# Designing a nanobody against a mechanosensitive ion channel from Roseomonas mucosa

Target sequence: MVEGPSLWSVLAETGAVDPAQPREQVRRVVLATGRDGCVAVLALGEIAPDFAGRPVLLALRMDGQALDPAALRLAVPGEVRGGRSVRDLARLEVLAPGEEPLPVPPGNAERH

Starting nanobody, numbered sequentially along the chain: EVQLVESGGGLVQAGGSLRLSCVASGISIRNGLLAWYRQPPGNERDWVATIILGITFYADSVKGRFTVSRDNAKNTLYLQMNSLEPEDTATYYCWDKLYNIWGQGTLVTVSS

Structure prediction before any mutation:
Amino acid sequence: MVEGPSLWSVLAETGAVDPAQPREQVRRVVLATGRDGCVAVLALGEIAPDFAGRPVLLALRMDGQALDPAALRLAVPGEVRGGRSVRDLARLEVLAPGEEPLPVPPGNAERH
Amino acid sequence: EVQLVESGGGLVQAGGSLRLSCVASGISIRNGLLAWYRQPPGNERDWVATIILGITFYADSVKGRFTVSRDNAKNTLYLQMNSLEPEDTATYYCWDKLYNIWGQGTLVTVSS
């Protein structure tokens, strides 16, 4: 059991995405970076309610237990492999074509 | 050079308020998970608050009294501390999760 706000709601409430601009939504990706250097990519249209609306969560509780508030995780449901459910979440970015992601510290990226 | 520098600590009477700042240089703190910790005299470092994007989490002991916020334009993390109690006396540190770096700390002393 995973509990927490949807990733879409977090991005919309913080202004990282514009809910009124579906043309811009379909052009964007979400990069989720974990402390171990793991990066998962989601098309914004996978989670946007006007498109696929997948219930991707920023997990705050798991199996009835509160997660360490400095070691949150992203929960991507309905996948055979867990590689996009980033644990130990450290950064979230929304990027359009031609934008560069923020750098990752050198030592972390090699842990994949 | 990558660093976090806290400021705003000092001596305050119980019931008073302080606002701590944590200025980052050499890295961007936008989109990342940042946290405040505190170390009371003679004790271990305790978690106080976390922010990722616009979502915030607080230790039970400070909930309702402390507010964490982030100003991306100034690359600065804030901790607004209200209704201070002598038990809040500690050195306060900010922490960036992705880079795993700490500031030097700023001392807060709350007198009864």
């Amino acid at each position: 059991m995973v509990e927490g706000p949807s990733l879409w709601s977090v991005l919309a409430e913080t202004g990282a995405v514009d809910p009124a601009q579906p043309r811009e939504q379909v052009r964007r990706v979400v990069l989720a970076t974990g402390r171990d250097g793991c990066v998962a990519v989601l098309a914004l249209g996978e989670i946007a309610p006007d498109f696929a609306g997948r219930p991707v969560l920023l997990a705050l509780r798991m199996d009835g237990q509160a997660l360490d508030p400095a070691a949150l995780r992203l929960a991507v449901p309905g996948e055979v492999r867990g590689g996009r459910s980033v644990r130990d979440l450290a950064r979230l970015e929304v990027l359009a074509p031609g934008e560069e992601p923020l750098p990752v510290p050198p030592g972390n990226a090699e842990r994949h | 050079e990558v660093q976090l520098v806290e400021s705003g600590g000092g001596l305050v009477q119980a019931g008073g308020s302080l606002r701590l700042s944590c200025v980052a240089s050499g890295i961007s703190i936008r989109n990342g998970l940042l946290a405040w910790y505190r170390q009371p005299p003679g004790n271990e470092r305790d978690w106080v608050a976390t922010i990722i994007l616009g979502i915030t989490f607080y230790a039970d002991s400070v909930k309702g009294r402390f507010t964490v916020s982030r100003d991306n334009a100034k690359n600065t993390l804030y901790l607004q501390m209200n209704s201070l109690e002598p038990e809040d006396t500690a050195t306060y540190y900010c922490w960036d999760k992705l880079y795993n770096i700490w500031g030097q700390g700023t001392l807060v002393t709350v007198s009864s």

All structures and effects on binding described here came from computational prediction, not from laboratory tests.

## CDR1 and CDR3 at the target's strand

The first variant combined N31R in CDR1, I55L in CDR2 and L98K in CDR3. Scoring it suggested much poorer binding than the starting design, which remained the reference. Binder N31 had packed against target R91 and E93 and formed a backbone hydrogen bond with L92, while I55 touched target V10 and L98 lay against target A90, R91 and P105. The variant could not be placed reliably. New positive charges near target R91 may have been unfavorable, but no mutation was isolated.

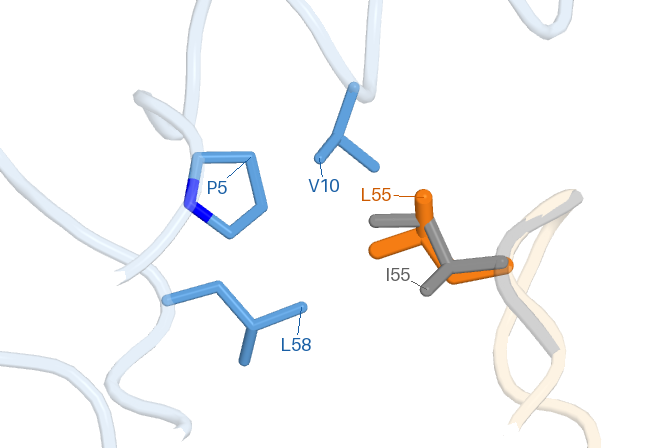
I55L overlaid on the reference pose near target P5, V10 and L58, with the old side chain gray, the new one orange and target residues blue. The close-ups each come from a single predicted structure, whose polar contacts are dashed; the discussion ignores those that don't recur across predictions.

In the computational screen, N31Q with Y99L was predicted to weaken binding. Glutamine lengthened the amide at position 31, and leucine replaced a CDR3 tyrosine that had rested on target P105 and hydrogen-bonded to the backbone of P103. The binding geometry became uncertain, leaving either change a possible cause.

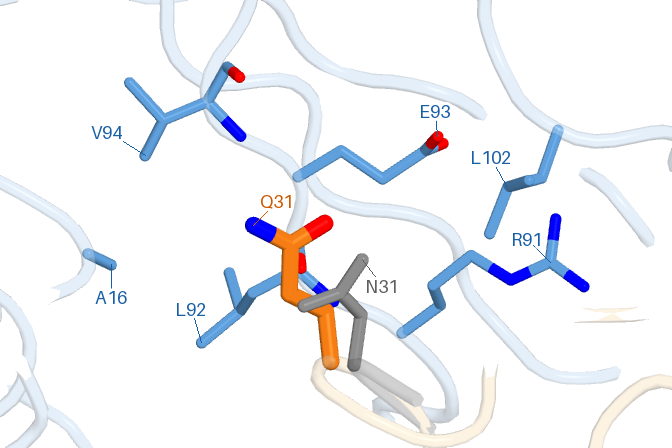
N31Q beside target R91, L92 and E93.

If L98G were made alone, binding would probably be severely compromised. No dependable complex emerged. Glycine removed the side chain that had covered target A90, R91 and P105 and made the loop more flexible, so the leucine appeared to be an important anchor.

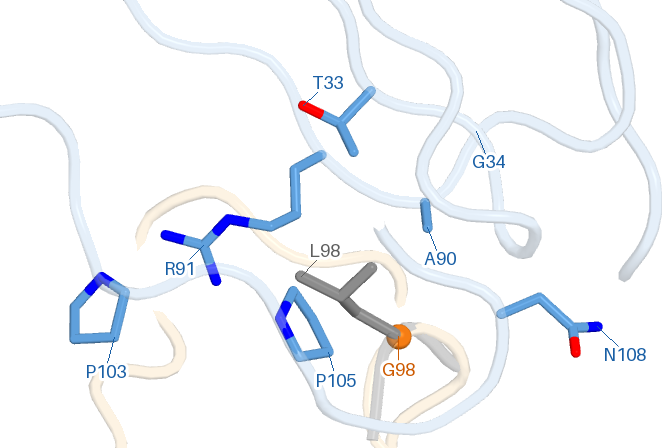
L98G near target A90, R91 and P105.

## CDR2 and the hydrophobic patch

Scoring I52V suggested poorer binding. Binder I52 had packed against target L89 and L92, whereas valine, one carbon smaller, only grazed L72 and L92. Binder K97 gained a hydrogen bond to the target backbone, but T50 lost one. The patch seemed to need the reach of isoleucine.

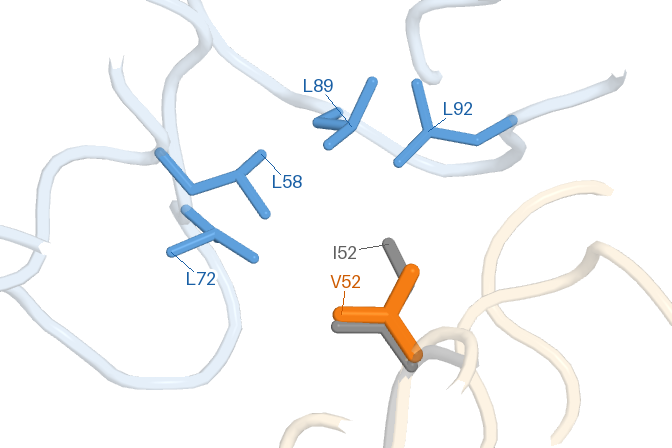
I52V among target L72, L89 and L92.

The screen predicted that F57M with Y99N would weaken binding. In CDR2, methionine kept the phenylalanine's contacts with target L60 and L72 and added P69. Asparagine at 99, however, made no lasting contact where tyrosine had engaged target P103 and P105. That loss was the likelier explanation, although the mutations were not separated.

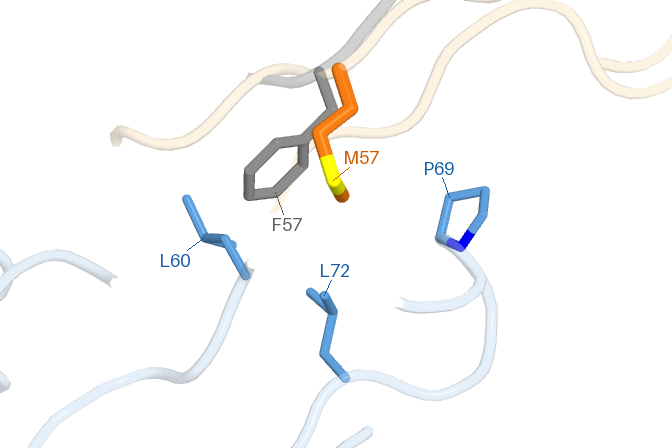
F57M near target L60, P69 and L72.

If L53Y and K97V were made together, binding would probably be greatly compromised. Binder L53 had fitted against target V10, T14 and L92. K97, in CDR3, had formed a salt bridge with target D88 and a hydrogen bond to the backbone of A70. The model found no convincing arrangement for the variant, perhaps because tyrosine was too bulky or because valine could make neither polar interaction.

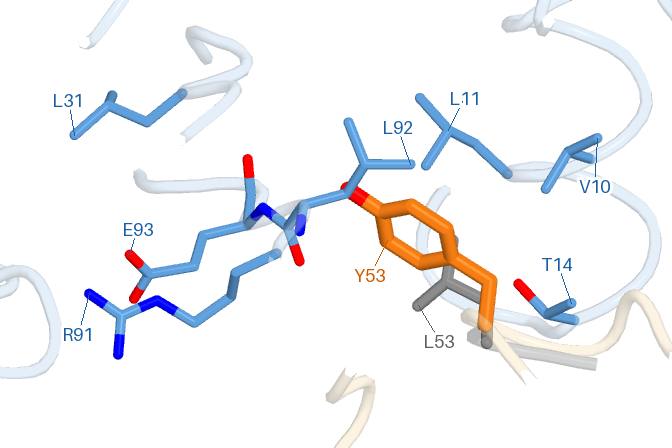
L53Y overlaid on the reference pose near target V10, T14 and L92.

## CDR1 along the strand edge

Scoring N31I against the still unchanged reference suggested poorer binding. Isoleucine preserved the backbone hydrogen bond with target L92 and extended the packing from R91 and E93 to L92 and L102. Meanwhile, binder T50 lost its hold on target P69. The larger side chain may have shifted the nanobody, gaining local contact at a cost elsewhere.

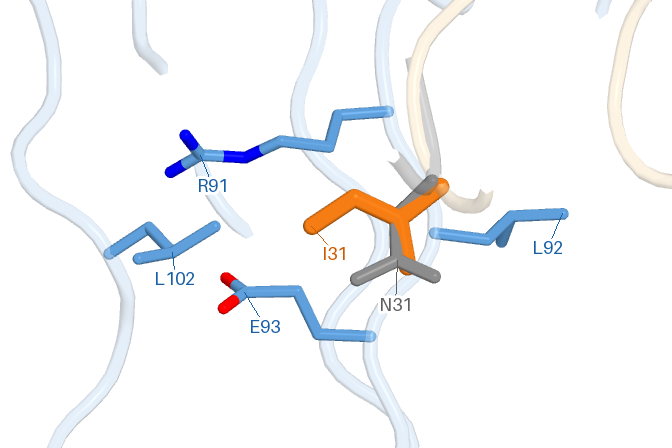
N31I beside target R91, L92, E93 and L102.

In the screen, N31L was predicted to weaken binding sharply, and its placement was unresolved. Together with the isoleucine result, this suggested that bulky hydrophobic groups were ill suited to the site beside the target's charged R91 and E93.

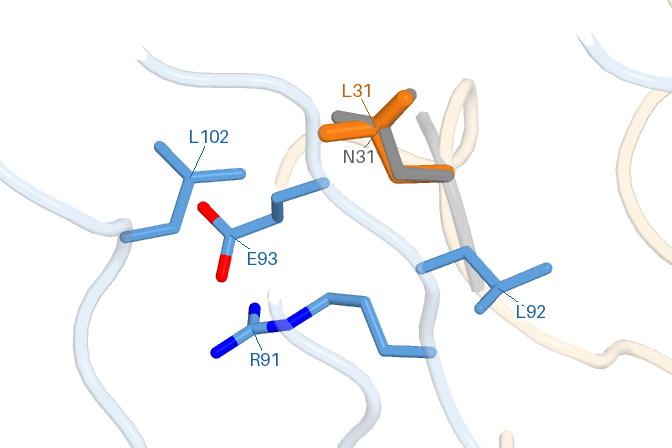
N31L beside target R91, L92, E93 and L102.

If L33M were made, binding would probably be compromised. Like leucine, methionine packed against target L72 and A90 and kept the backbone hydrogen bond with A90. It also reached A70, but binder T50 parted from target P69 and binder L53 from target V10. The longer chain may have disturbed the seating of CDR2.

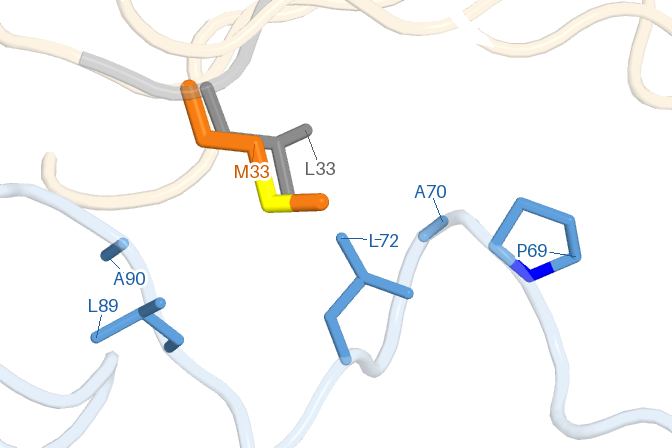
L33M near target A70, L72 and A90.

Scoring G32L with L98I suggested poorer binding. Leucine at 32 packed against target R91, which glycine had only brushed, and isoleucine at 98 retained the nearby packing and added target T33. However, binder positions 50, 98 and 99 lost hydrogen bonds to target P69, N108 and P103, respectively, which may have outweighed the added contact.

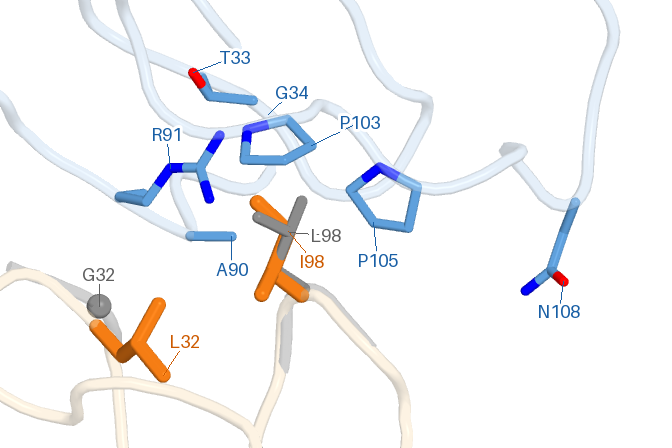
L98I and G32L near target T33, A90, R91 and P105.

## Across the three loops

The screen predicted that N31S with I55M would strengthen binding, and this variant became the reference. Serine gave up contact with target E93 but kept the packing on R91 and the backbone hydrogen bond with L92. Methionine reached beyond target V10 to P5 and L58. Either an easier fit along the strand or broader CDR2 packing could have been responsible.

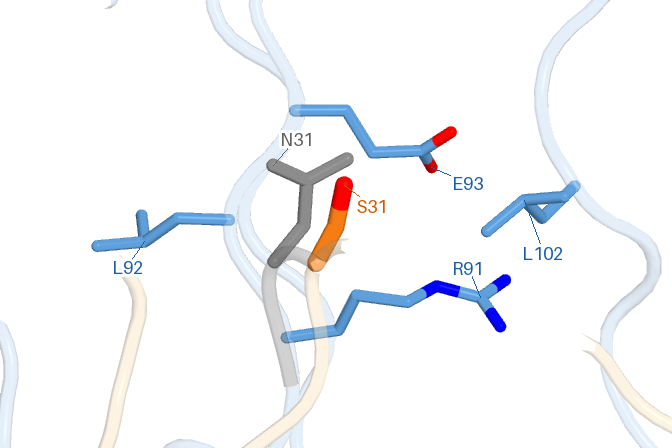
N31S beside target R91, L92 and E93.

If G32A, F57L and K97Q were added, binding would probably be improved, so all three were carried into the reference. Alanine, like glycine, scarcely met target A90 and R91. Leucine at 57 kept target L60 and L72 but released P69. Glutamine lost the salt bridge with target D88 while retaining the hydrogen bond to A70 and packing against R35 and A90. A neutral side chain might have sat more comfortably beside the positive R35, but the contacts did not clearly explain the gain.

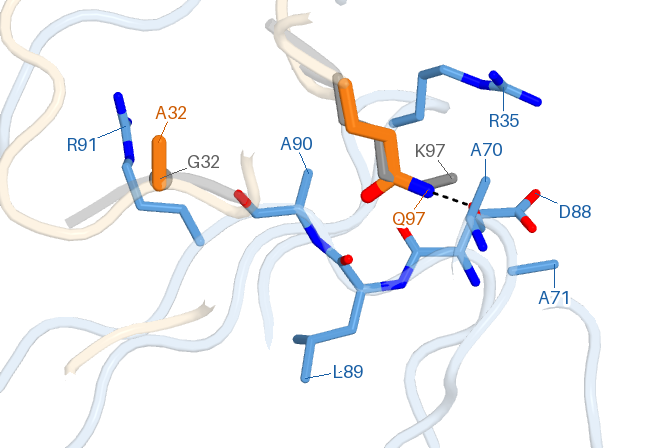
K97Q and G32A near target R35, A70, D88 and A90.

Scoring S31N, L98V and Y99V together suggested much poorer binding, with no trustworthy pose. In the reference, binder L98 spanned target R35, A90, R91 and P105, and Y99 also rested on P105. Two short valines plausibly left that surface uncovered, although the restored asparagine might also have contributed.

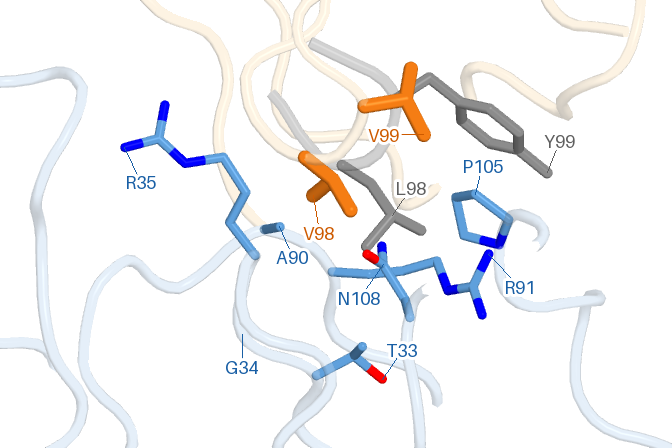
L98V and Y99V overlaid on the reference pose near target R35, A90, R91 and P105.

In the screen, the combination of S31N, A32G and Q97F was predicted to weaken binding greatly. Asparagine touched more of the target than serine had, and glycine remained peripheral. Phenylalanine packed against target A70, L89 and A90 but lost the glutamine's hydrogen bond to A70 and its contact with R35. This was consistent with a need for a hydrogen-bond donor at 97, though the two reversions prevented a firm conclusion.

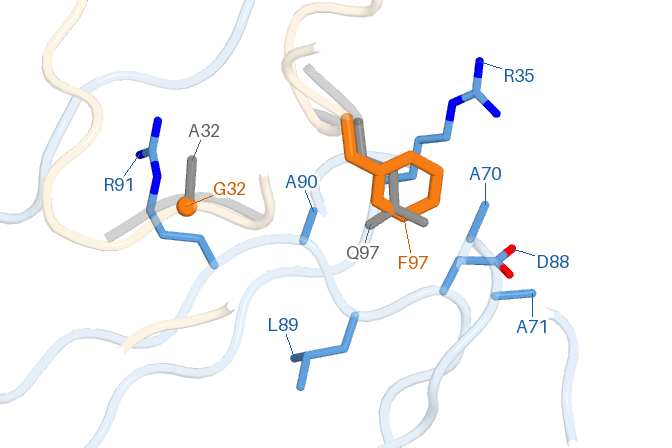
Q97F and A32G near target R35, A70, L89 and A90.

If M55I were made, restoring the original residue, binding would probably be improved, and this variant became the reference. Methionine had touched target V10 and L58, whereas isoleucine packed against P5, V10 and L60. Binder L53 regained target V10 and Q97 gained a hydrogen bond to the backbone of target L89, although CDR1 lost some contacts. The branched side chain perhaps seated CDR2 better. The result also hinted that serine had driven the earlier predicted gain from N31S with I55M.

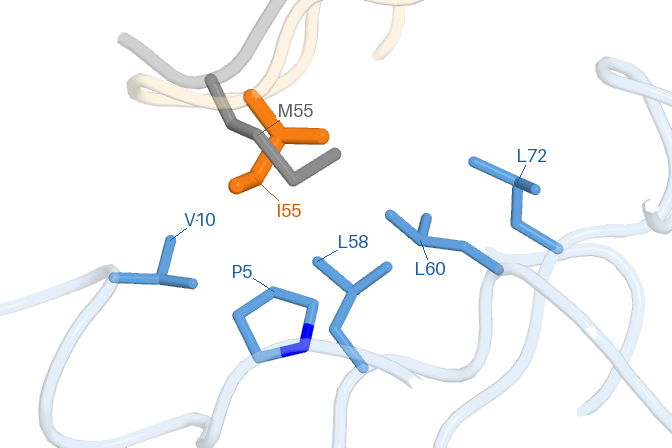
M55I among target P5, V10, L58 and L60.

Scoring S31R with Y99R suggested much poorer binding, and the reference was retained. Long, charged side chains replaced the serine beside target R91 and the tyrosine on target P105, and the complex could no longer be modelled with confidence. Crowding, repulsion from R91 or lost ring packing could each have contributed.

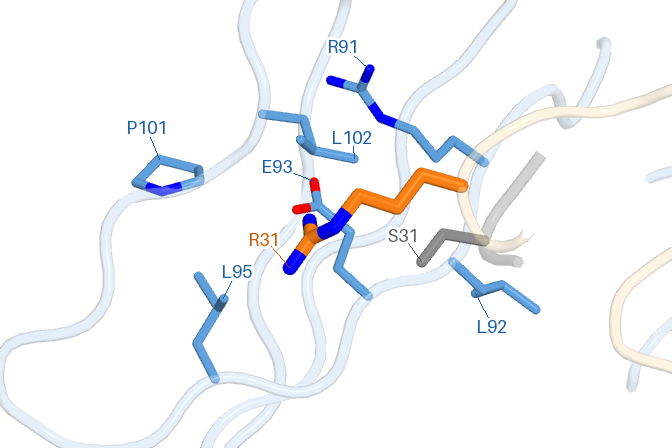
S31R overlaid on the reference pose near target R91, L92 and E93.

## What the target wants

The best design carried N31S, G32A, F57L and K97Q. It had a confidently modelled interface and was predicted to bind far better than the starting nanobody.

Final sequence: EVQLVESGGGLVQAGGSLRLSCVASGISIRSALLAWYRQPPGNERDWVATIILGITLYADSVKGRFTVSRDNAKNTLYLQMNSLEPEDTATYYCWDQLYNIWGQGTLVTVSS

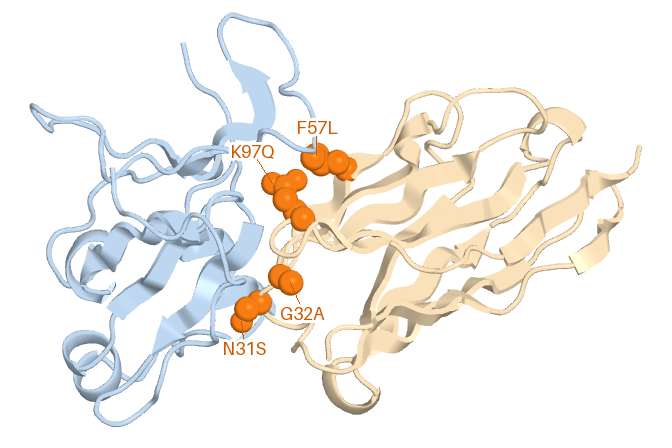
The final complex, with the target pale blue, the binder pale orange and side chains that differ from the start as orange spheres.

The predictions favored a binder that formed backbone hydrogen bonds from positions 31 and 33 to target L92 and A90, with small residues at 31 and 32 and leucine at 33. In CDR2, they favored aliphatic side chains, namely I52, L53, I55 and L57, over the patch formed by target V10, L60, L72, L89 and L92. In CDR3, they favored glutamine at 97 to hydrogen-bond with the backbone of target A70, D88 and L89, leucine at 98 to cover target A90, R91 and P105, and tyrosine at 99 against that same proline. The preferences at 31, 32, 53, 57, 97 and 99 rested partly or wholly on combined mutations.

The predictions argued against bulky residues at 31, shortened side chains at 52 or 98 and methionine at 33 or 55, and more tentatively against added positive charge near target R91 or a hydrophobic residue at 97. Extra contact at one position was often accompanied by losses elsewhere and did not by itself signal stronger predicted binding.